Designing a nanobody against YedF

The target is the bacterial sulfurtransferase-like selenium metabolism protein YedF: MKRTLDATGLRCPLPVLETKKALREMHEGQLEVIVDNLTSLQNLEKMAKQLGLSYELQPGSEDRHSIVITVSGEVSEKAEPSAAGSTVVVLSSDQMGAGDPELGRLLMRSFIYALAELEEPPRKVLLYNSGVKLAVEGAETLADLCRLAERGVEILSCGTCLNFFNLADKLGVGSVTNMYEILASQLAAGRIVRP

The starting binder is a nanobody of 124 residues: QVQLVESVGGLVQPGDSLRLSCAASGPGAGLNPMAWFRQVPGKEREFVSHININGVKIYADSVEGRFTISRDSAKRTVYLQMNTLAPEDTAAYYCAAHDDGDYYIGEEKDVDSWGQGTLVTVSS

The predicted pose of the binder on its target:
């Protein structure tokens, strides 16, 4: 059987999580998944590879992308590491360290990629100041932050900062927070990592 | 258990559009997983579309691109917008619901509550 899942308008991690649920309910057939951003498409492709499923990317437009995933047996999901650790990562800038801005942005991209690859992910990622730019639509770092969120990591962006940069309607992952939660999360953390 | 009431269907010409609505009432109404099924006389009831509490929409291949399911949570109502109707779309259309808030409806066995059905006729 073939069915279409329309995930347009959904923010990560929902496109990946809901697609996994739909695939588990299928025993055989094809599921076409429609998303409205490239980040979600890339994450769906990674998910299909991780699950060992055949897939095909479909031609699309800038705001409409499609992947067809084939199920030929029950989809078994391996247990993913929980976000049970006490580590909190603080992204206070879109640049890692202080110095050359171009190098700083390159390093931050690499840091977030490495963070998403860790076997034991942090409990939370807190973003404020220019760091909120890392979690918006179009950011090169969005896909990796979405992978963290798919593993249960809370991705929290400062609302005041999003408003300052006119990005409040562009948040691509996680949820909006305030300074009280940002402070409280750090005080409760067993380990703080601030690149 | 929710109660479901479909809007009145109709008689339309090929190529026309028609919008069906399904109002839900009772305990838990408005946020339950909802779906549309249809039945051509003498055939089994078949899946048309599903919408869950998170806004995920699923379509049968036969209606993808032509039909759109949507929800107005404030009115506790689910809609089926049917565009580019063809004679093969002639059927009794049923609204369906599941009591569990995070469940996918894809087959009759997944349905806890049915509407009475409404007839849509596309003239040939």
């Amino acid at each position: 059987m073939k069915r279409t899942l329309d995930a347009t308008g959904l923010r990560c991690p929902l496109p990946v999580l809901e697609t996994k649920k739909a695939l588990r309910e299928m025993h055989e057939g094809q599921l076409e998944v429609i998303v409205d951003n490239l980040t979600s498409l890339q994450n769906l492709e990674k998910m299909a590879k991780q699950l060992g499923l055949s897939y095909e990317l479909q031609p699309g437009s800038e705001d409409r992308h499609s992947i067809v995933i084939t199920v030929s047996g029950e989809v078994s999901e391996k247990a993913e590491p929980s976000a049970a650790g006490s580590t909190v990562v603080v992204l206070s800038s879109d640049q890692m360290g202080a110095g050359d801005p171009e190098l700083g942005r390159l390093l931050m991209r690499s840091f977030i990629y490495a963070l998403a690859e860790l076997e034991e992910p942090p409990r939370k990622v807190l973003l404020y100041n220019s760091g909120v730019k890392l979690a918006v639509e179009g950011a090169e770092t969005l896909a990796d932050l979405c992978r963290l969120a798919e593993r249960g990591v809370e991705i929290l962006s400062c609302g005041t900062c999003l408003n300052f940069f006119n990005l409040a309607d562009k948040l691509g992952v996680g949820s909006v927070t305030n300074m009280y939660e940002i402070l409280a999360s750090q005080l409760a953390a067993g380990r703080i990592v601030r690149p | 258990q929710v109660q479901l009431v479909e809007s009145v269907g109709g008689l339309v010409q090929p190529g026309d559009s028609l919008r069906l609505s399904c109002a839900a009432s009772g305990p838990g109404a408005g946020l339950n997983p909802m779906a549309w099924f249809r039945q051509v006389p003498g055939k089994e009831r078949e899946f048309v579309s599903h919408i869950n509490i998170n806004g995920v929409k699923i379509y049968a291949d036969s209606v993808e691109g032509r039909f759109t399911i949507s929800r107005d949570s404030a009115k506790r109502t689910v809609y089926l917008q049917m565009n580019t109707l063809a004679p093969e779309d002639t059927a009794a259309y049923y609204c369906a619901a599941h009591d569990d808030g995070d469940y996918y409806i894809g087959e009759e066995k997944d349905v806890d509550s049915w509407g009475q059905g409404t007839l849509v006729t596309v003239s040939s």

The site joins a strand near YedF's N terminus to a helix bearing Glu18, Lys21 and Glu25. The binder's CDR2 loop forms backbone hydrogen bonds with the strand and reaches target Glu18, while CDR3 meets the helix and target Arg3. Numbering is sequential along each chain and follows no antibody scheme.

Every structure and binding effect described here is a computational prediction, not a measurement. Each step makes replacements in the template, the best design so far, and is compared with it.

What do G55M, Y59E and D102Y do together? Binder Gly55 grazes target Asp6, Tyr59 pairs its backbone with target Thr4, and Asp102 forms a salt bridge with target Lys21 while lying near the like-charged Glu18.

The variant is predicted to bind more weakly, and the template stays. It cannot be placed reliably on the target. Losing the salt bridge may contribute, but the replacements cannot be judged separately.

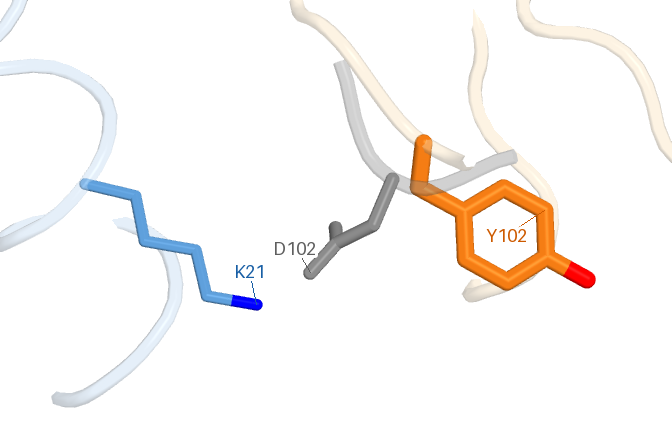
D102Y near target Lys21, laid onto the template's pose, with the old side chain gray, the new one orange and target residues blue. Throughout, dashed lines are the polar contacts of just the one model drawn; the text counts only contacts that most of the models share.

How does CDR2 respond to N54R, V56Q and I58E? Binder Asn54 hydrogen-bonds to target Glu18, Val56 rests against target Leu5 and Glu18, and Ile58 against target Arg3 and Leu5.

This design underperforms in silico and is dropped. No dependable pose emerges. Plausibly, polar glutamine and charged glutamate make poor neighbours for the hydrophobic target Leu5.

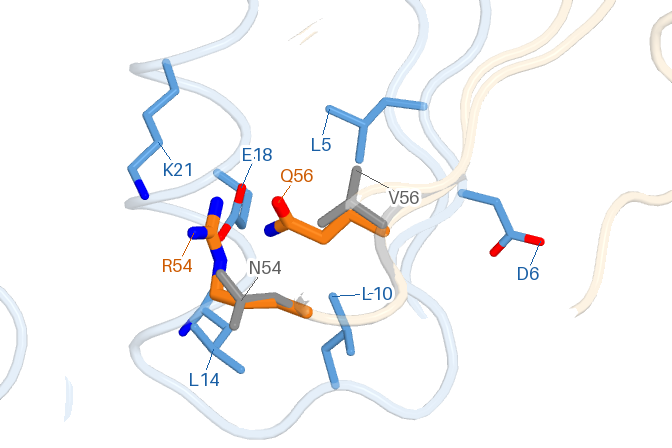
N54R and V56Q overlaid on the template's pose, with target Leu5, Asp6, Leu14 and Glu18.

What follows from N32Y alone? Binder Asn32, in CDR1, has no lasting contact with the target.

The result is a poorer predicted binder, so the template stands. The binding position becomes uncertain, and the contacts do not explain why.

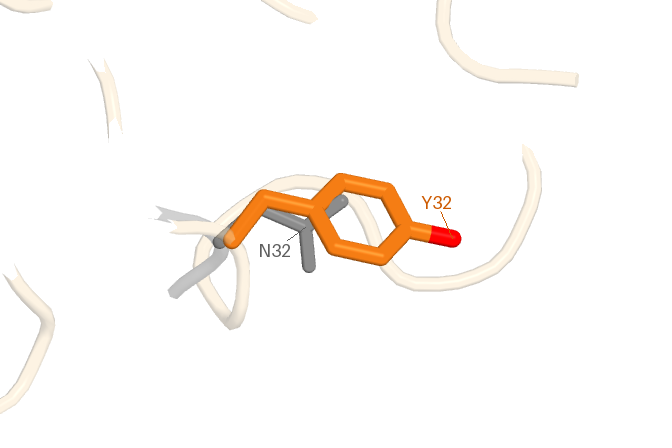
N32Y laid onto the template's pose, with no target residue close enough to draw.

Does L31I make a difference? Binder Leu31, also in CDR1, does not steadily touch YedF.

Predicted binding is about the same, and the template keeps leucine. Isoleucine makes no steady contact either, which fits a conservative exchange outside the interface.

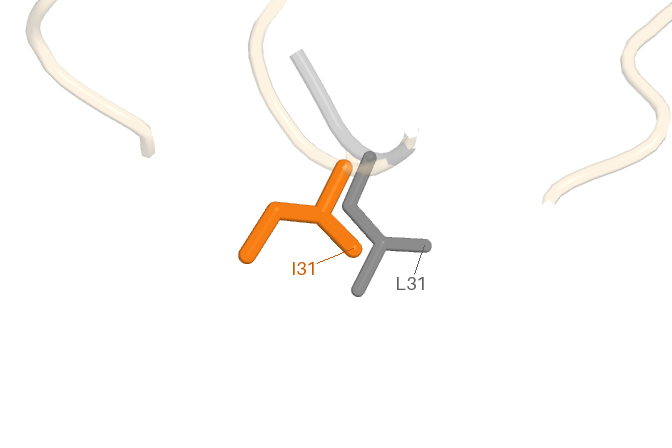
L31I, with no target residue in drawing range.

What happens with G55Y and I58S in CDR2, plus Y104A in CDR3? Binder Gly55 skims target Asp6, and Ile58 leans on target Arg3 and Leu5. Binder Tyr104 hydrogen-bonds to the side chain and backbone of target Glu18 and lies against Lys21 and Glu25.

The combination is inferior by the score and is set aside. Its placement is unresolved. Serine and alanine remove much of the surface that meets the strand and helix, a likely cost, though no replacement is isolated.

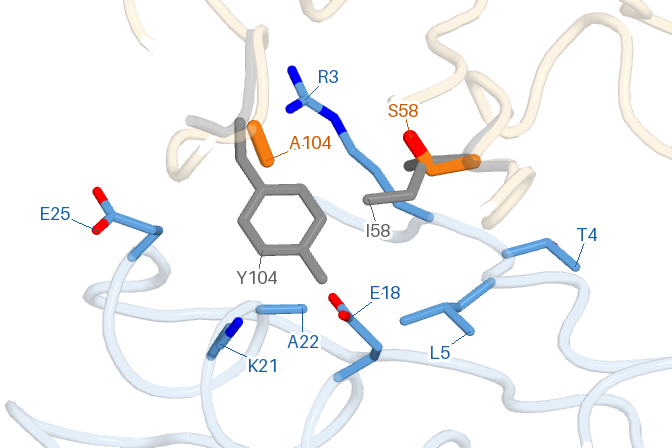
Y104A and I58S on the template's pose, with target Arg3, Leu5, Glu18, Lys21 and Glu25.

How does I58L fare? Binder Ile58 sits against Arg3 and Leu5 of the target strand.

It underperforms in silico, and isoleucine stays. The model settles on no trustworthy arrangement. Leucine has the same size and similar hydrophobicity, differing in its branching, and the contacts offer no clear reason for the loss.

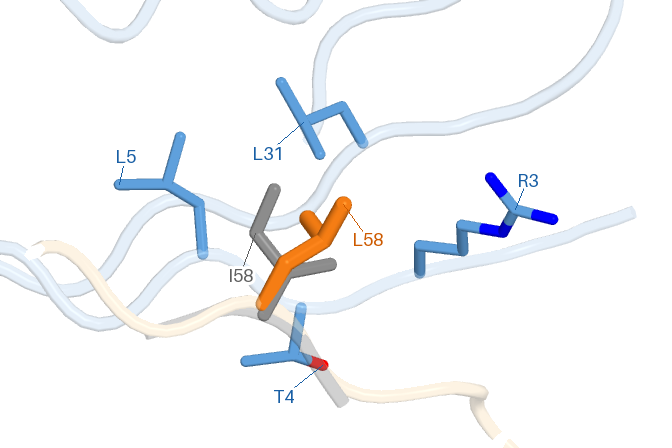
I58L beside target Arg3, Thr4, Leu5 and Leu31.

What comes of I53K? Binder Ile53 has no steady target contact, but lies in CDR2 between Asn52 and Asn54, which both hydrogen-bond to target Glu18.

The variant is predicted to bind more tightly and becomes the template. Lys53 finds no steady partner, yet CDR3's contacts shift. Binder Tyr104 gains a hydrogen bond to target Arg3, and binder Asp110 approaches the like-charged target Glu25. Binder Asp102 loses both its bridge to target Lys21 and its unfavorable closeness to Glu18. The benefit seems indirect, perhaps through loop position or overall charge.

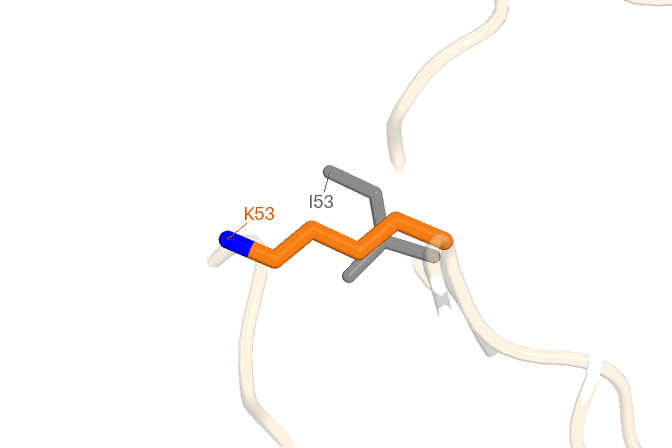
I53K, with no target residue near enough to show.

What is the effect of N32Y in CDR1 together with H98R and Y103R in CDR3? None of the old binder residues touches the target consistently.

The modelled interface improves, and all three replacements enter the template. Binder Arg98 and Arg103 each form a salt bridge with target Glu25, while Tyr104 gives up its bond to target Arg3. Pairing positive side chains with this helix glutamate probably drives the gain. Binder Tyr32 makes no steady contact and was unfavorable alone, so it may be a passenger.

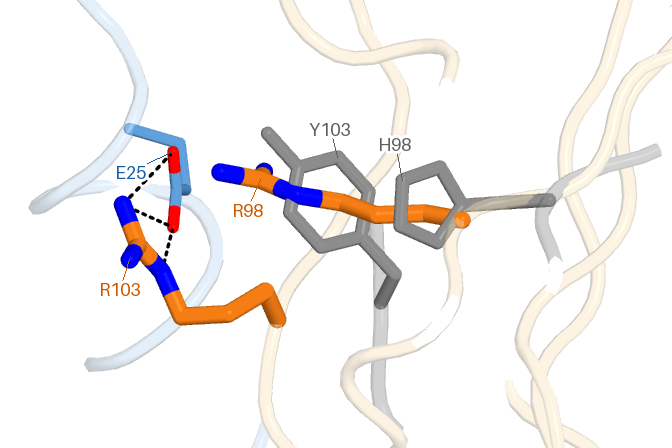
Y103R and H98R with target Glu25.

How does CDR3 take Y104R, G106Y and D110E? Binder Tyr104 bonds to target Glu18 and covers Lys21, Ala22 and Glu25. The backbone of binder Gly106 bonds to target Arg3, and binder Asp110 lies near target Glu25.

This is a far poorer predicted binder, and it is discarded. No reliable complex is found. Arginine is unlikely to reproduce the tyrosine's flat ring and hydroxyl along the helix, although the other replacements may share the blame.

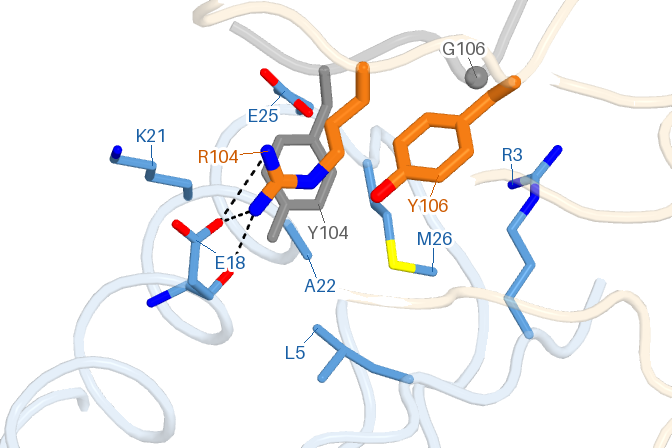
Y104R and G106Y among target Arg3, Glu18, Lys21, Ala22 and Glu25.

Where do K53W, R103F and G106L lead? Binder Lys53 has no steady partner, Arg103 bridges to target Glu25, and Gly106 offers its backbone to target Arg3.

The design is far inferior by the score, leaving the template in place. Its pose is indeterminate. Phenylalanine cannot keep the salt bridge, which may account for part of the decline.

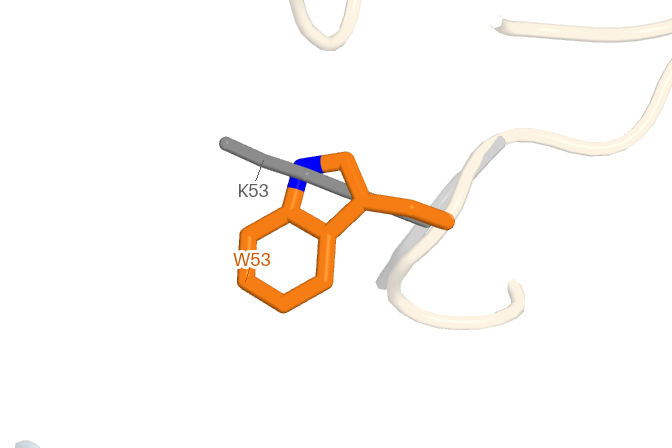
K53W laid onto the template's pose, with no target residue within drawing distance.

What does G106Q do by itself? Binder Gly106 hydrogen-bonds to target Arg3 through its main chain.

The two designs perform about equally in silico, so glycine remains. Gln106 keeps the bond and adds no steady contact. The position apparently has room for a side chain.

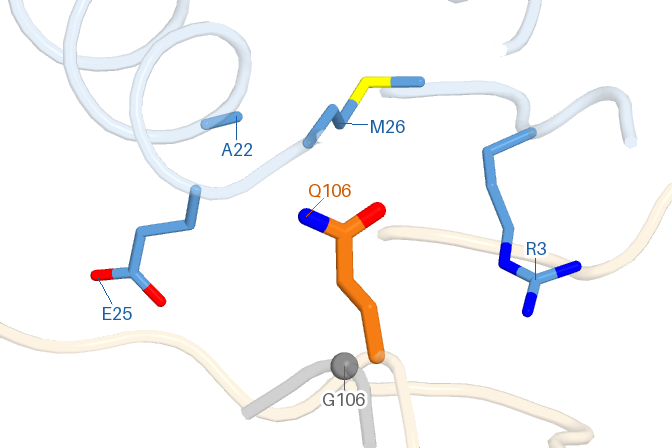
G106Q with target Arg3, Ala22, Glu25 and Met26.

What about N54R, Y59F and G106K? Binder Asn54 touches target Leu14 and bonds to Glu18, while binder Tyr59 and Gly106 make backbone bonds to target Thr4 and Arg3, respectively.

The variant is predicted to bind far more weakly and is not kept. It has no well-defined docking position. Backbone bonds can survive a change of side chain, so suspicion falls on N54R: despite its attractive charge, arginine may be too long for the asparagine's place by Glu18. It is not tested alone, however.

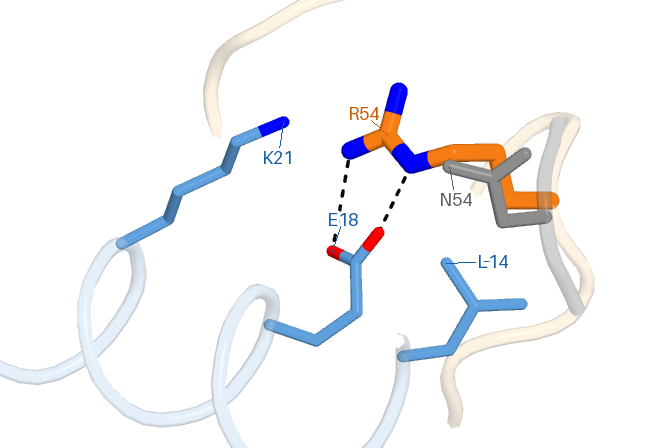
N54R near target Leu14, Glu18 and Lys21.

How does R103F behave on its own? Binder Arg103 forms a salt bridge with target Glu25.

The modelled interface deteriorates, and arginine is retained. Phe103 only brushes Glu25, suggesting that a neutral ring cannot make up for the lost charge pair.

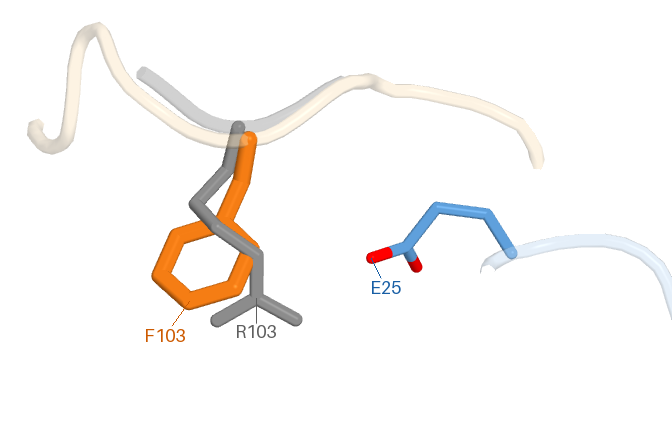
R103F by target Glu25, with the old binder laid onto the new pose.

Does G101P matter? Binder Gly101 lies in CDR3 without a persistent target contact.

The proline design outperforms the template in silico and takes its place. Pro101 has no steady contact either, so the contacts do not explain the gain. Proline restricts the backbone and might hold the loop in a shape suited to binding.

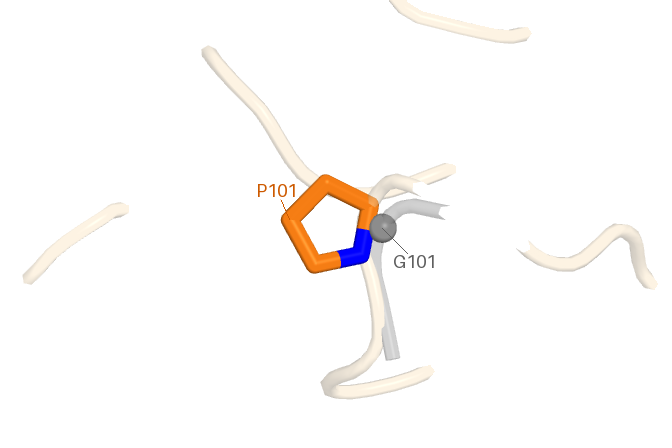
G101P, with no target residue close enough to appear.

What results from Y59G? Binder Tyr59, in CDR2, pairs its backbone with that of target Thr4.

Weaker binding is predicted, and the template keeps tyrosine. Gly59 preserves the backbone bond, but binder Glu64 loses its contact with target Thr4 and lies near the like-charged target Glu32. Flexible glycine may give this stretch of the binder less support.

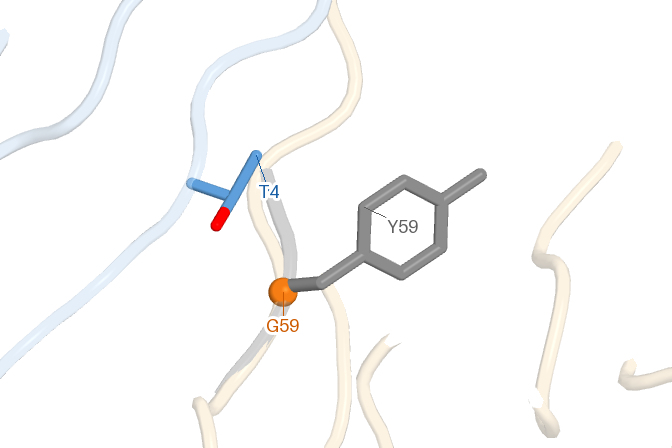
Y59G opposite target Thr4.

How does R103Y compare with the template? Binder Arg103 is paired with the negative charge of target Glu25, and tyrosine is the starting residue here.

The reversion underperforms by a wide margin in silico and is rejected. Tyr103 scarcely reaches Glu25. As with phenylalanine, the likely cost is the missing salt bridge, for which a hydroxyl seems no substitute.

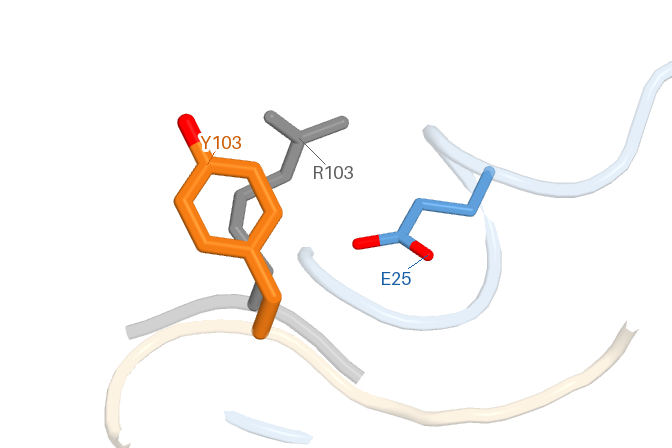
R103Y next to target Glu25.

What does I58L do in the present template? Binder Ile58 still lies against target Arg3 and Leu5.

This time the designs are about level by the score, and isoleucine stays. Leu58 touches the same target residues. The contrast with its earlier loss suggests that a replacement's effect depends on the rest of the interface.

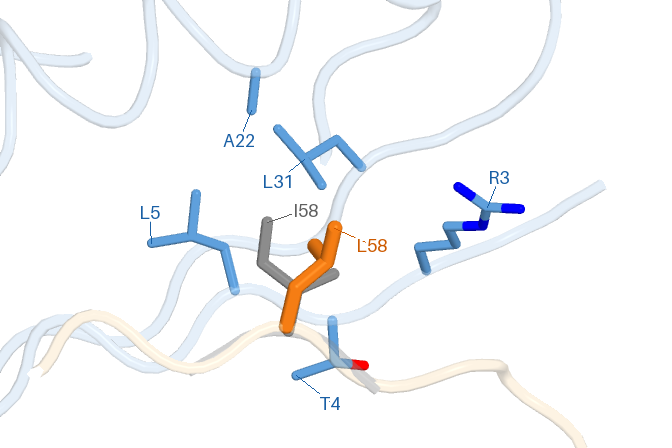
I58L with target Arg3, Thr4, Leu5, Ala22 and Leu31.

What does G106L do alone? Binder Gly106 meets the target only through its backbone bond to Arg3.

The variant is a better predicted binder and becomes the template. Leu106 keeps that bond and also nestles against target Glu25. Its branched, nonpolar side chain probably fits the carbon portion of the glutamate better than polar glutamine does. Its earlier combination with K53W and R103F was thus a poor guide to its own effect.

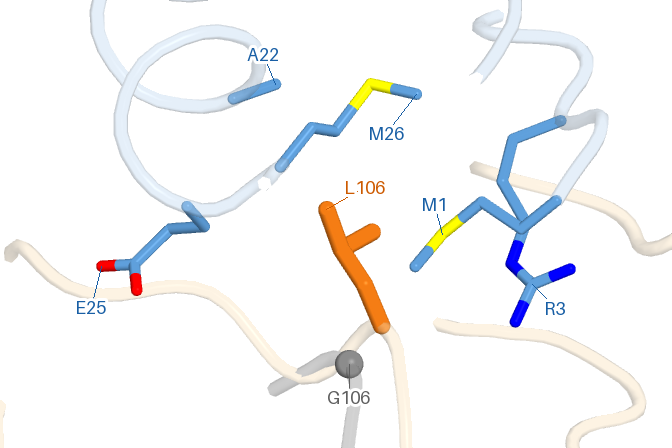
G106L among target Met1, Arg3, Ala22, Glu25 and Met26.

The best design carries N32Y, I53K, H98R, G101P, Y103R and G106L: QVQLVESVGGLVQPGDSLRLSCAASGPGAGLYPMAWFRQVPGKEREFVSHINKNGVKIYADSVEGRFTISRDSAKRTVYLQMNTLAPEDTAAYYCAARDDPDRYILEEKDVDSWGQGTLVTVSS

It is predicted to bind far more tightly than the start, with a confidently modelled interface. That model also shows a salt bridge from binder Asp61 to target Lys2 and a hydrogen bond from binder Lys109 to target His27.

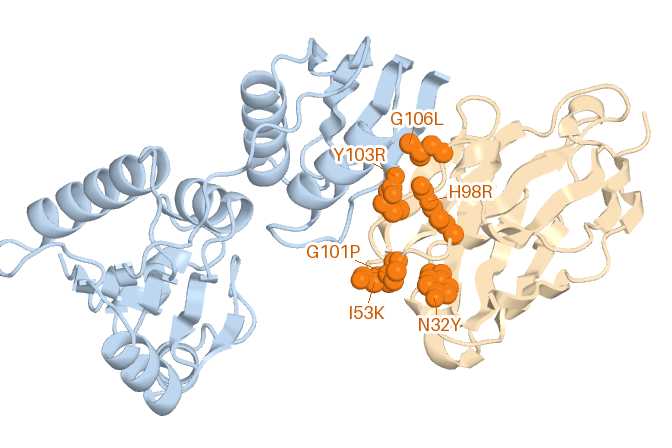
The whole final complex, with the target pale blue, the binder pale orange and side chains that differ from the start as orange spheres.

Along YedF's strand, the predictions favor backbone pairing from binder Lys57 and Tyr59, with nonpolar Phe47, Val56 and Ile58 covering target Arg3 and Leu5. On the helix, they favor keeping binder Asn52, Asn54 and Tyr104 as hydrogen-bond partners for target Glu18, though none is tested alone. Target Glu25 is best served by positive side chains at binder positions 98 and 103, with the clearest evidence for Arg103, and by leucine at 106. Binder Lys53 and Pro101 appear to help indirectly.

The predictions disfavor an aromatic ring in place of binder Arg103 and glycine at 59. Less certainly, because the evidence comes from combined replacements, they also disfavor arginine at 54, polar side chains at 56 and 58, and the loss of Tyr104.